# A nanobody against Borrelia turicatae holo-[acyl-carrier-protein] synthase

Target sequence: MTKSIGCDIIKVTRFNSFLQNRKKLERFFTQREIENSAMKGKGVLESLAGKFSAKESLIKALSPLINIKIKYSLKDIEIISLPKGNIIFQLHNDIKTLINQMNLKLYLTISHEREYAIAFVIVEN

Starting nanobody: QLQLVESGGGLVQAGGSMRLSCAASRNINLYIMGWHRQAPGKQRELVAKIVLVVAYYADSVKGRFTISRDNTKNTVYLQMNSLKVEDTAVYYCAAASVLSDDDYWGQGTQVTVSS

The two are predicted to dock like this:
């Protein structure tokens, strides 16, 4: 049963300053996410924007479902690309524990078009 | 219009080292920078590139060559160690824009490795 949805749209050029800045990248992205986006070549900024938008979409979707504040980093919300081209969340630390305790299932899609990236999250139980 | 000028090539003995430089005419922060090479009678091949903060290398040079960039000097380097005769080629600096389809190439610098 669908419990919540979340959506976030973000301007790709917001990530221009990340392109050569390891400290900014490592604040918000895991090494695996950085390497995955780097593999996109000229699509790298769209890829970073998509991942960031996905993290924000999950937070928006969870906001009406939880009553307690938990400590998290955006690196705790990791975006994983699977071999068939689909993408999923891999959660870490307290946010992972919370999702498991609430028996929530997460569905994610990302789209981008040069100037913007958008992510959409469905939360079910 | 981005202009790329390679330097540092020349003659070196096998087992030696050499550092190539590529000076760009303007800021390179929004470019994927790389090195390619073309040996006589062969197709141009990727040697190394940097995307984000991740470096990629051809299998034939992995462990021997290192790419780096200094965005404050708009310069990209290729450190080549343990050089082999088969590394003999013209080496080209390349820049690929992340904002457009534009690609830019330098004129190339000759590297000759003698046995």

The site on the synthase is mostly helical. It includes a hydrophobic patch (L19, V44, L45), a polar patch (R22, E26, Q31), a helical stretch from I34 to M39, and a loop carrying G41 and K42. The starting nanobody lays CDR2 across the helices, while CDR1 and CDR3 both reach the loop.

Both chains are numbered sequentially, with no antibody numbering scheme, and residues below belong to the nanobody unless marked as the target's. All structures are predicted, and each substitution's effect is inferred from the computed interface rather than measured. Every step is made on the best design so far, called the baseline, and compared with it.

## The CDR loops across the site

I32V+V51I+D102P, one substitution in each CDR, is predicted to impair binding severely. In the baseline, I32 rests against target G41 and K42, V51 meets target A38 and V44, and D102 only grazes target K42. The variant cannot be placed reliably on the target, so there are no new contacts to compare. Resizing two interface side chains or constraining CDR3 with proline could each be responsible, and the starting design is retained.

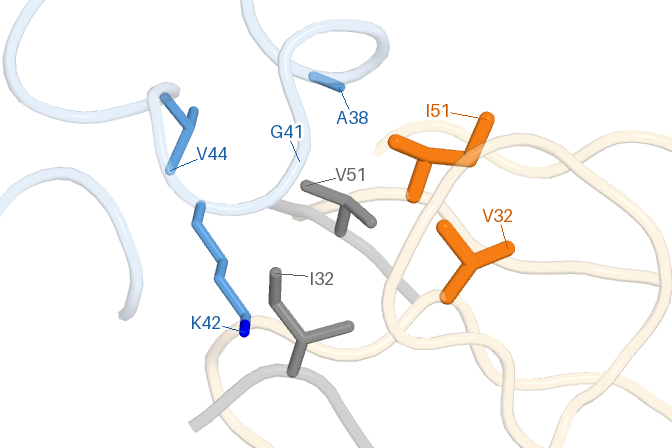
V51I and I32V beside target A38, G41, K42 and V44, with old side chains in gray, new ones in orange and target residues in blue. These views use one predicted model apiece and draw its polar contacts as dashes; only those that persist from model to model count as bonds in the text.

A96E, in CDR3, leaves predicted binding about the same. Alanine hardly reaches target K42, whereas the longer glutamate lies against it. The charges are complementary, but no salt bridge forms between them, and the substitution is not kept.

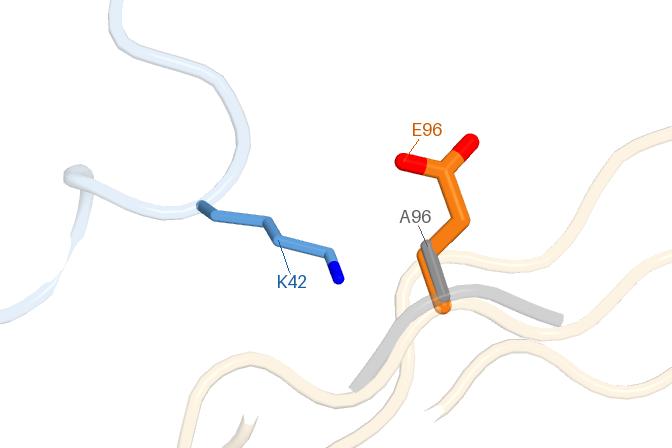
A96E next to target K42.

V53Y, in CDR2, is predicted to improve binding. Valine contacts target Q20, R22 and L25 and makes a backbone hydrogen bond to that arginine. Tyrosine lies along target R22, L25, E26 and I34 and hydrogen-bonds to target E26 and Q31. Framework N71 also gains a hydrogen bond to target Q20, while L52 and R69 lose some packing. The likely benefit is a hydroxyl that reaches polar partners, which valine's side chain cannot bond to. Y53 enters the baseline.

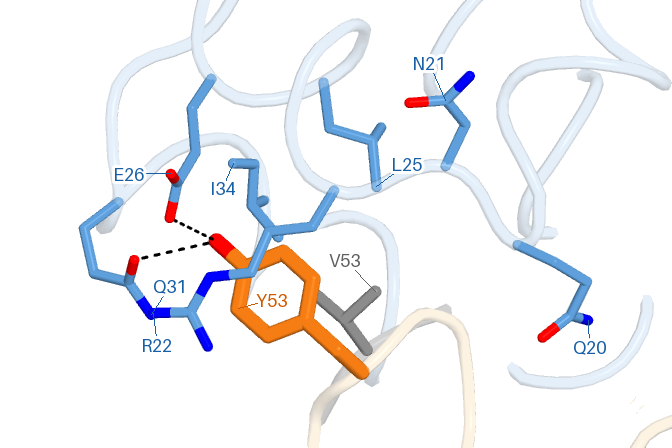
V53Y among target R22, L25, E26, Q31 and I34.

With Y53T+A96E+D103S, the nanobody is predicted to bind more weakly. The short threonine touches only target R22, giving up the hydrogen bonds to target E26 and Q31. In CDR3, S103 loses the aspartate's salt bridge to target K42, and E96 scarcely meets that lysine. D101 forms a bridge to it instead, while Y56 loses its hold on target A38 and M39. Any of these losses could contribute, and the baseline stands.

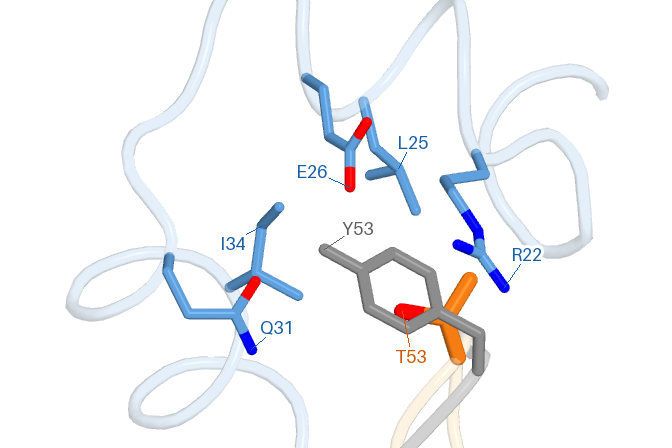
Y53T with target R22, E26 and Q31.

## Around target L19 and Q20

The calculation is indifferent to N29L in CDR1. Leucine loses the asparagine's packing against target Q20 but keeps the backbone hydrogen bond to it, which needs no particular side chain. Elsewhere, gains such as a salt bridge from D101 to target R114 accompany losses such as the N71 hydrogen bond to target Q20. The substitution is not carried forward.

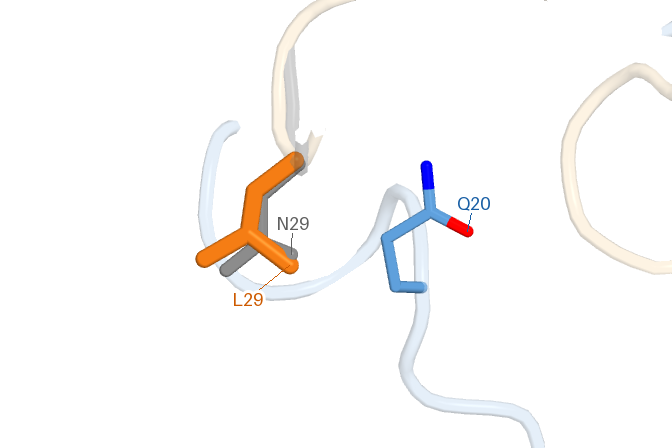
N29L beside target Q20.

L52F, in CDR2, is strongly disfavored by the calculation. Leucine sits among target L19, L25, A38 and V44, and phenylalanine trades the alanine for target L48. Its neighbors change too: V51 loses contact with target V44, and Y53 no longer packs against target E26. Both side chains are hydrophobic, so shape is the probable problem, with the broad, rigid ring disturbing how CDR2 sits. L52 stays.

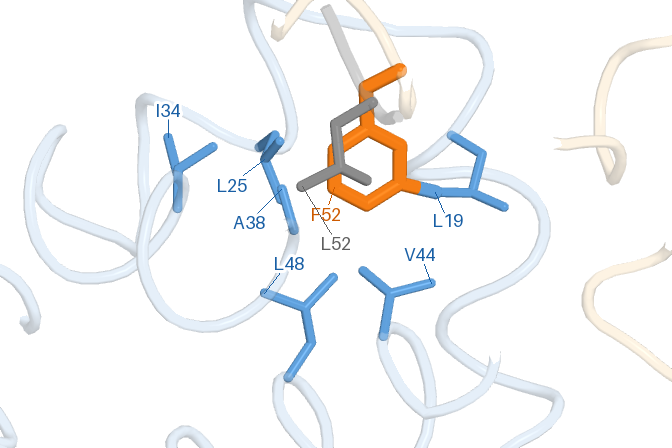
L52F among target L19, L25, A38, V44 and L48.

N29A+L30A+V98I is predicted to bind more tightly. In CDR1, A29 stays against target Q20 without the backbone hydrogen bond, and A30 gives up the leucine's contact with target N16, merely brushing target L19. In CDR3, I98 keeps the valine's contacts with target L19 and L45 and adds target V44. L99 also settles onto target L19, although L52 and Y53 lose some packing. Fuller coverage of the hydrophobic patch is a plausible explanation, but the effect of I98 cannot be separated from the trimming of CDR1. All three join the baseline.

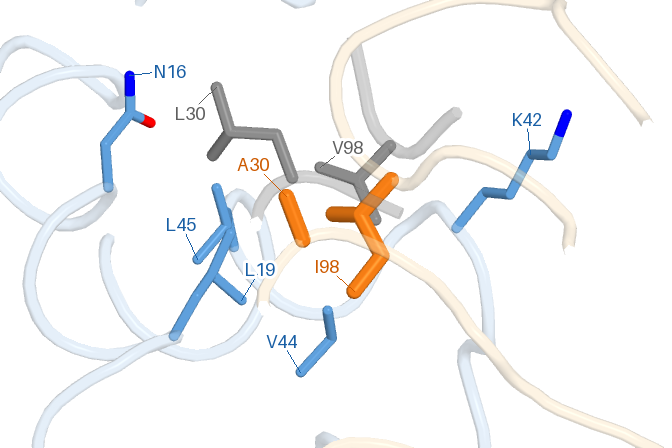
V98I and L30A with target N16, L19, V44 and L45.

## The polar and hydrophobic patches

Y53D makes no appreciable difference to predicted binding. Aspartate gives up the tyrosine's packing and its hydrogen bonds to target E26 and Q31, and forms a salt bridge with target R22. A29 and L52 gain backbone hydrogen bonds to the same arginine, while losing their contacts with target Q20 and L19, respectively. This patch carries both charges and seems to offer two comparable ways to make polar bonds. The baseline keeps Y53.

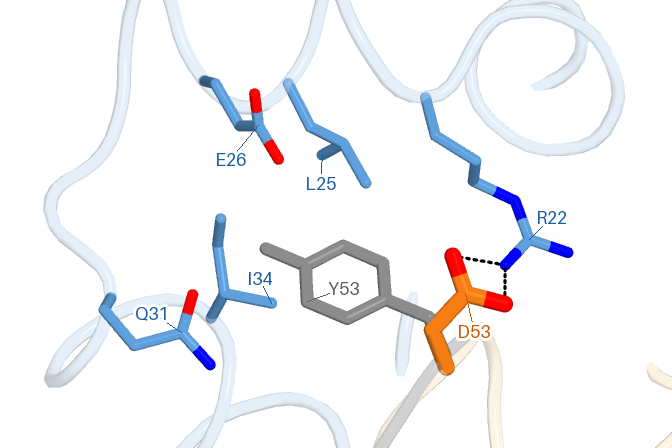
Y53D facing target R22, E26 and Q31.

I98Y is predicted to impair binding. Tyrosine still meets target L19 and V44 but loses the isoleucine's contact with target L45, and neighboring L99 comes off target L19. New contacts from V51 and Y56 do not make up the difference. A compact aliphatic side chain probably fits this patch better than a long ring with a polar tip, and I98 is retained.

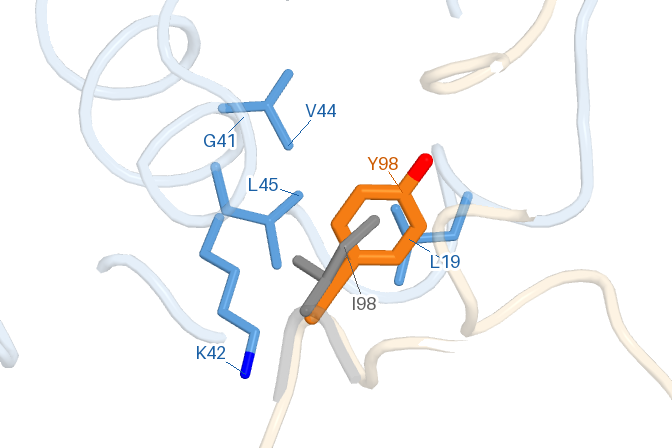
I98Y against target L19, V44 and L45.

For A29S+Y53W+S97W, the prediction is much weaker binding. S29 contacts target Q20 as alanine does, and W97 in CDR3 remains as marginal to target K42 as serine is. W53 covers target R22, L25, E26 and I34 but makes neither of the tyrosine's hydrogen bonds. The hydrophobic patch also loosens, with L52 leaving target V44, I98 leaving target L45 and L99 leaving target L19, despite some gains elsewhere. Lost polar bonds and the bulk of two tryptophans may both matter. None of the three is kept.

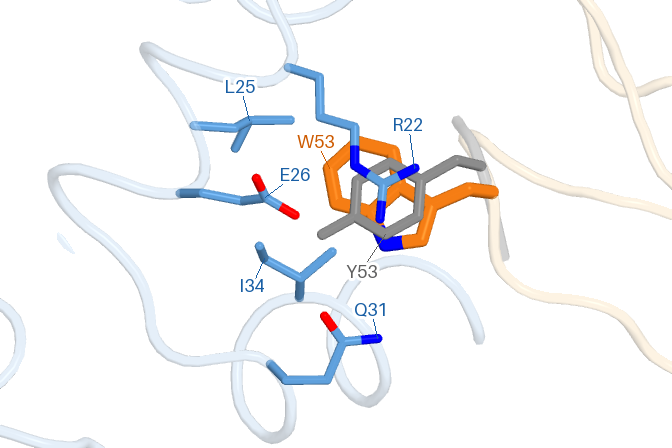
Y53W among target R22, L25, E26, Q31 and I34.

The calculation disfavors L99A in CDR3. Leucine leans on target L19, whereas alanine has no consistent contact with the target. Y56 picks up target A38, but the result suggests that a methyl group is too short to replace the leucine-to-leucine packing. The baseline is unchanged.

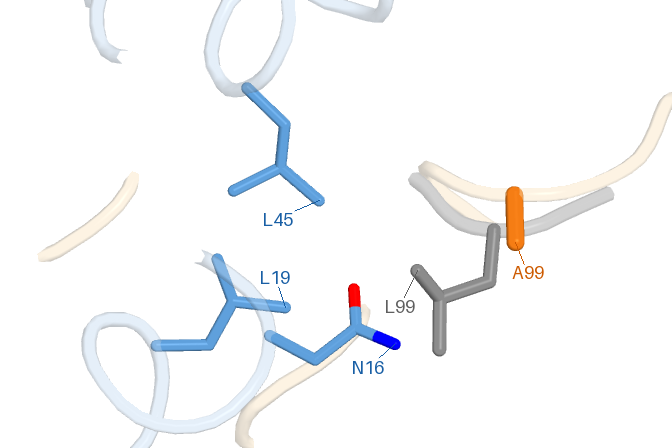
L99A near target N16, L19 and L45.

L99D is predicted to weaken binding. Aspartate loses the contact with target L19 and only skims target R114, without forming a salt bridge. In CDR2, Y53 loses its hydrogen bond to target Q31 and V54 leaves target E35, although a few other contacts appear. A carboxylate is a poor partner for a leucine side chain, and together with the alanine result this points to a need for nonpolar bulk here. L99 remains.

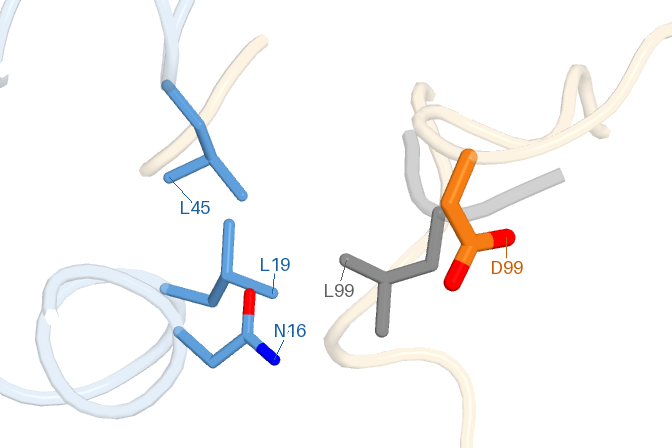
L99D near target N16, L19 and L45.

## The target's K42 loop and adjoining helix

With I32S in CDR1, the nanobody is predicted to bind more weakly. Isoleucine lies against target G41 and K42, while serine makes no lasting contact. Glycine leaves the backbone exposed and lysine has a long aliphatic stem, which likely makes this loop a good seat for a hydrophobic side chain. A96 and D101 gain contacts with target K42 without offsetting the loss, so I32 stays.

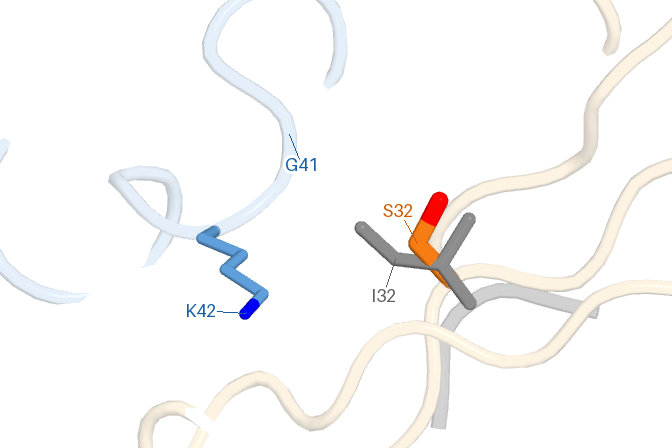
I32S beside target G41 and K42.

N27S+L99H+D103Y is disfavored by the calculation. Position 27 in CDR1 stays at the fringe of target Q20 with either residue. H99 makes only glancing contact with target N16, L19 and L45 in place of the leucine's packing, and I98 loses target V44 and L45. Y103 has no stable contact, so the aspartate's salt bridge to target K42 is gone, though D101 forms one. The loss at position 99 resembles those of the single substitutions there, but D103Y may share the cost. The set is dropped.

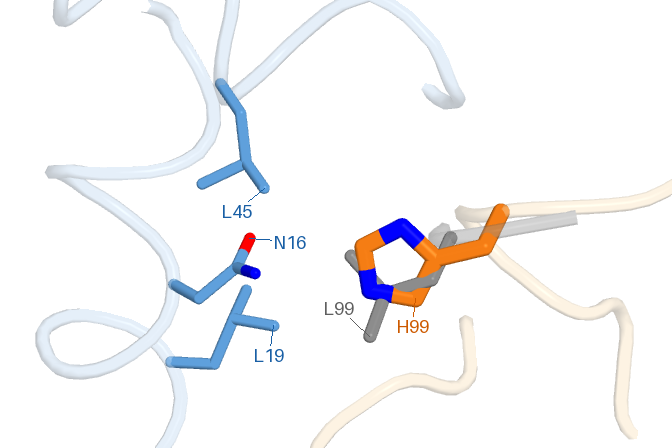
L99H with target N16, L19 and L45.

A96E, made on the current baseline, leaves predicted binding essentially unchanged. Alanine and glutamate both sit just within reach of target K42, and a new salt bridge from D101 to target R114 brings no evident gain. Simply placing an acid near this lysine appears insufficient, and A96 is retained.

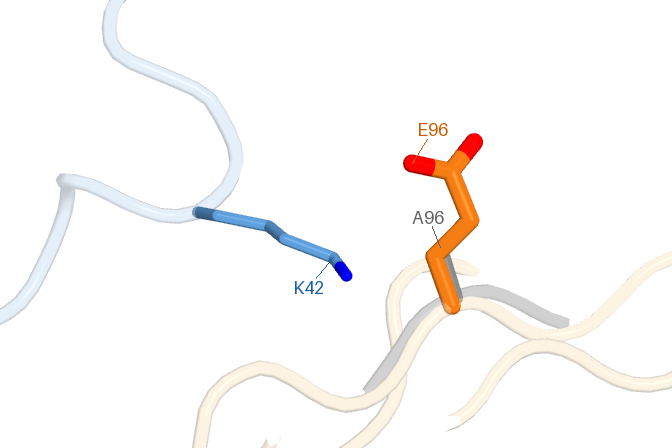
A96E and target K42.

Y56F, in CDR2, is predicted to improve binding. Tyrosine touches target M39 and hydrogen-bonds to the backbone of target E35 and M39. Phenylalanine lacks the hydroxyl and those bonds, and its ring rests on target A38 and M39. An interface hydrogen bond has to repay the cost of stripping water from its partners, so nonpolar packing may be the better bargain on this part of the helix. F56 joins the baseline.

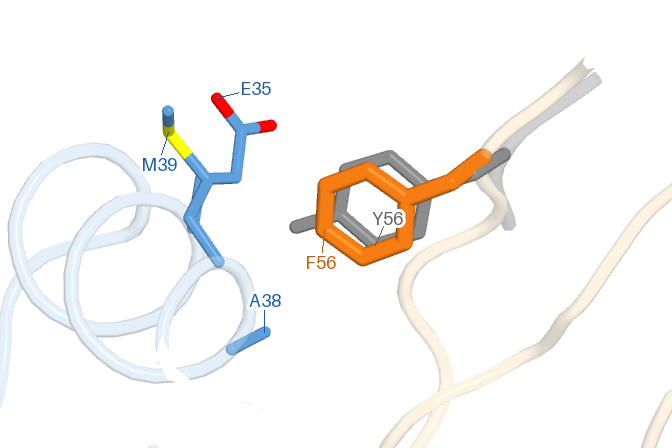
Y56F against target E35, A38 and M39.

## The whole interface

The best design carries N29A+L30A+V53Y+Y56F+V98I. It is predicted to bind much more tightly than the starting nanobody, and its interface is modelled with confidence.

Final nanobody: QLQLVESGGGLVQAGGSMRLSCAASRNIAAYIMGWHRQAPGKQRELVAKIVLYVAFYADSVKGRFTISRDNTKNTVYLQMNSLKVEDTAVYYCAAASILSDDDYWGQGTQVTVSS

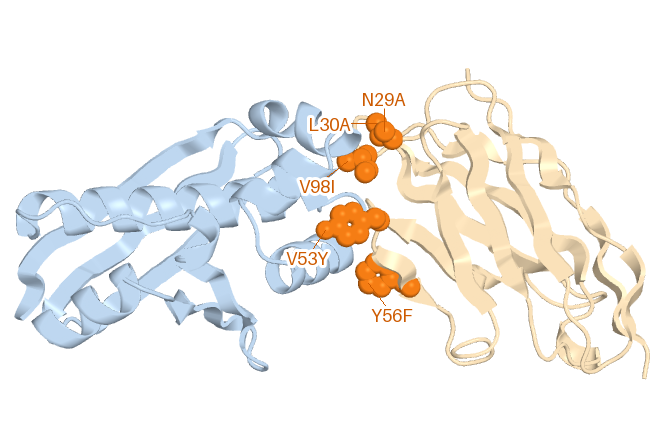
The final complex, with the target in pale blue, the nanobody in pale orange and side chains that differ from the start as orange spheres.

The predictions favor a largely hydrophobic binding surface with a few well-placed polar bonds. Medium-sized aliphatic side chains suit the patch formed by target L19, V44 and L45, which is covered by L52, I98 and L99. I32 does a similar job on target G41 and K42. Around target A38 and M39, phenylalanine is preferred to tyrosine at position 56, alongside V51 and V54, whose individual roles are not isolated.

Position 53 does best with a side chain that bonds to the polar patch, either tyrosine reaching target E26 and Q31 or aspartate pairing with target R22. D103 supplies a salt bridge to target K42 and is reasonable to keep, although it is replaced only in combination with other substitutions. Positions 29 and 30 can be as small as alanine, at least together with I98, and glutamate at 96 adds no evident benefit. The predictions argue against aromatic bulk at 52 or 98, a small polar residue at 32, and a short or acidic one at 99.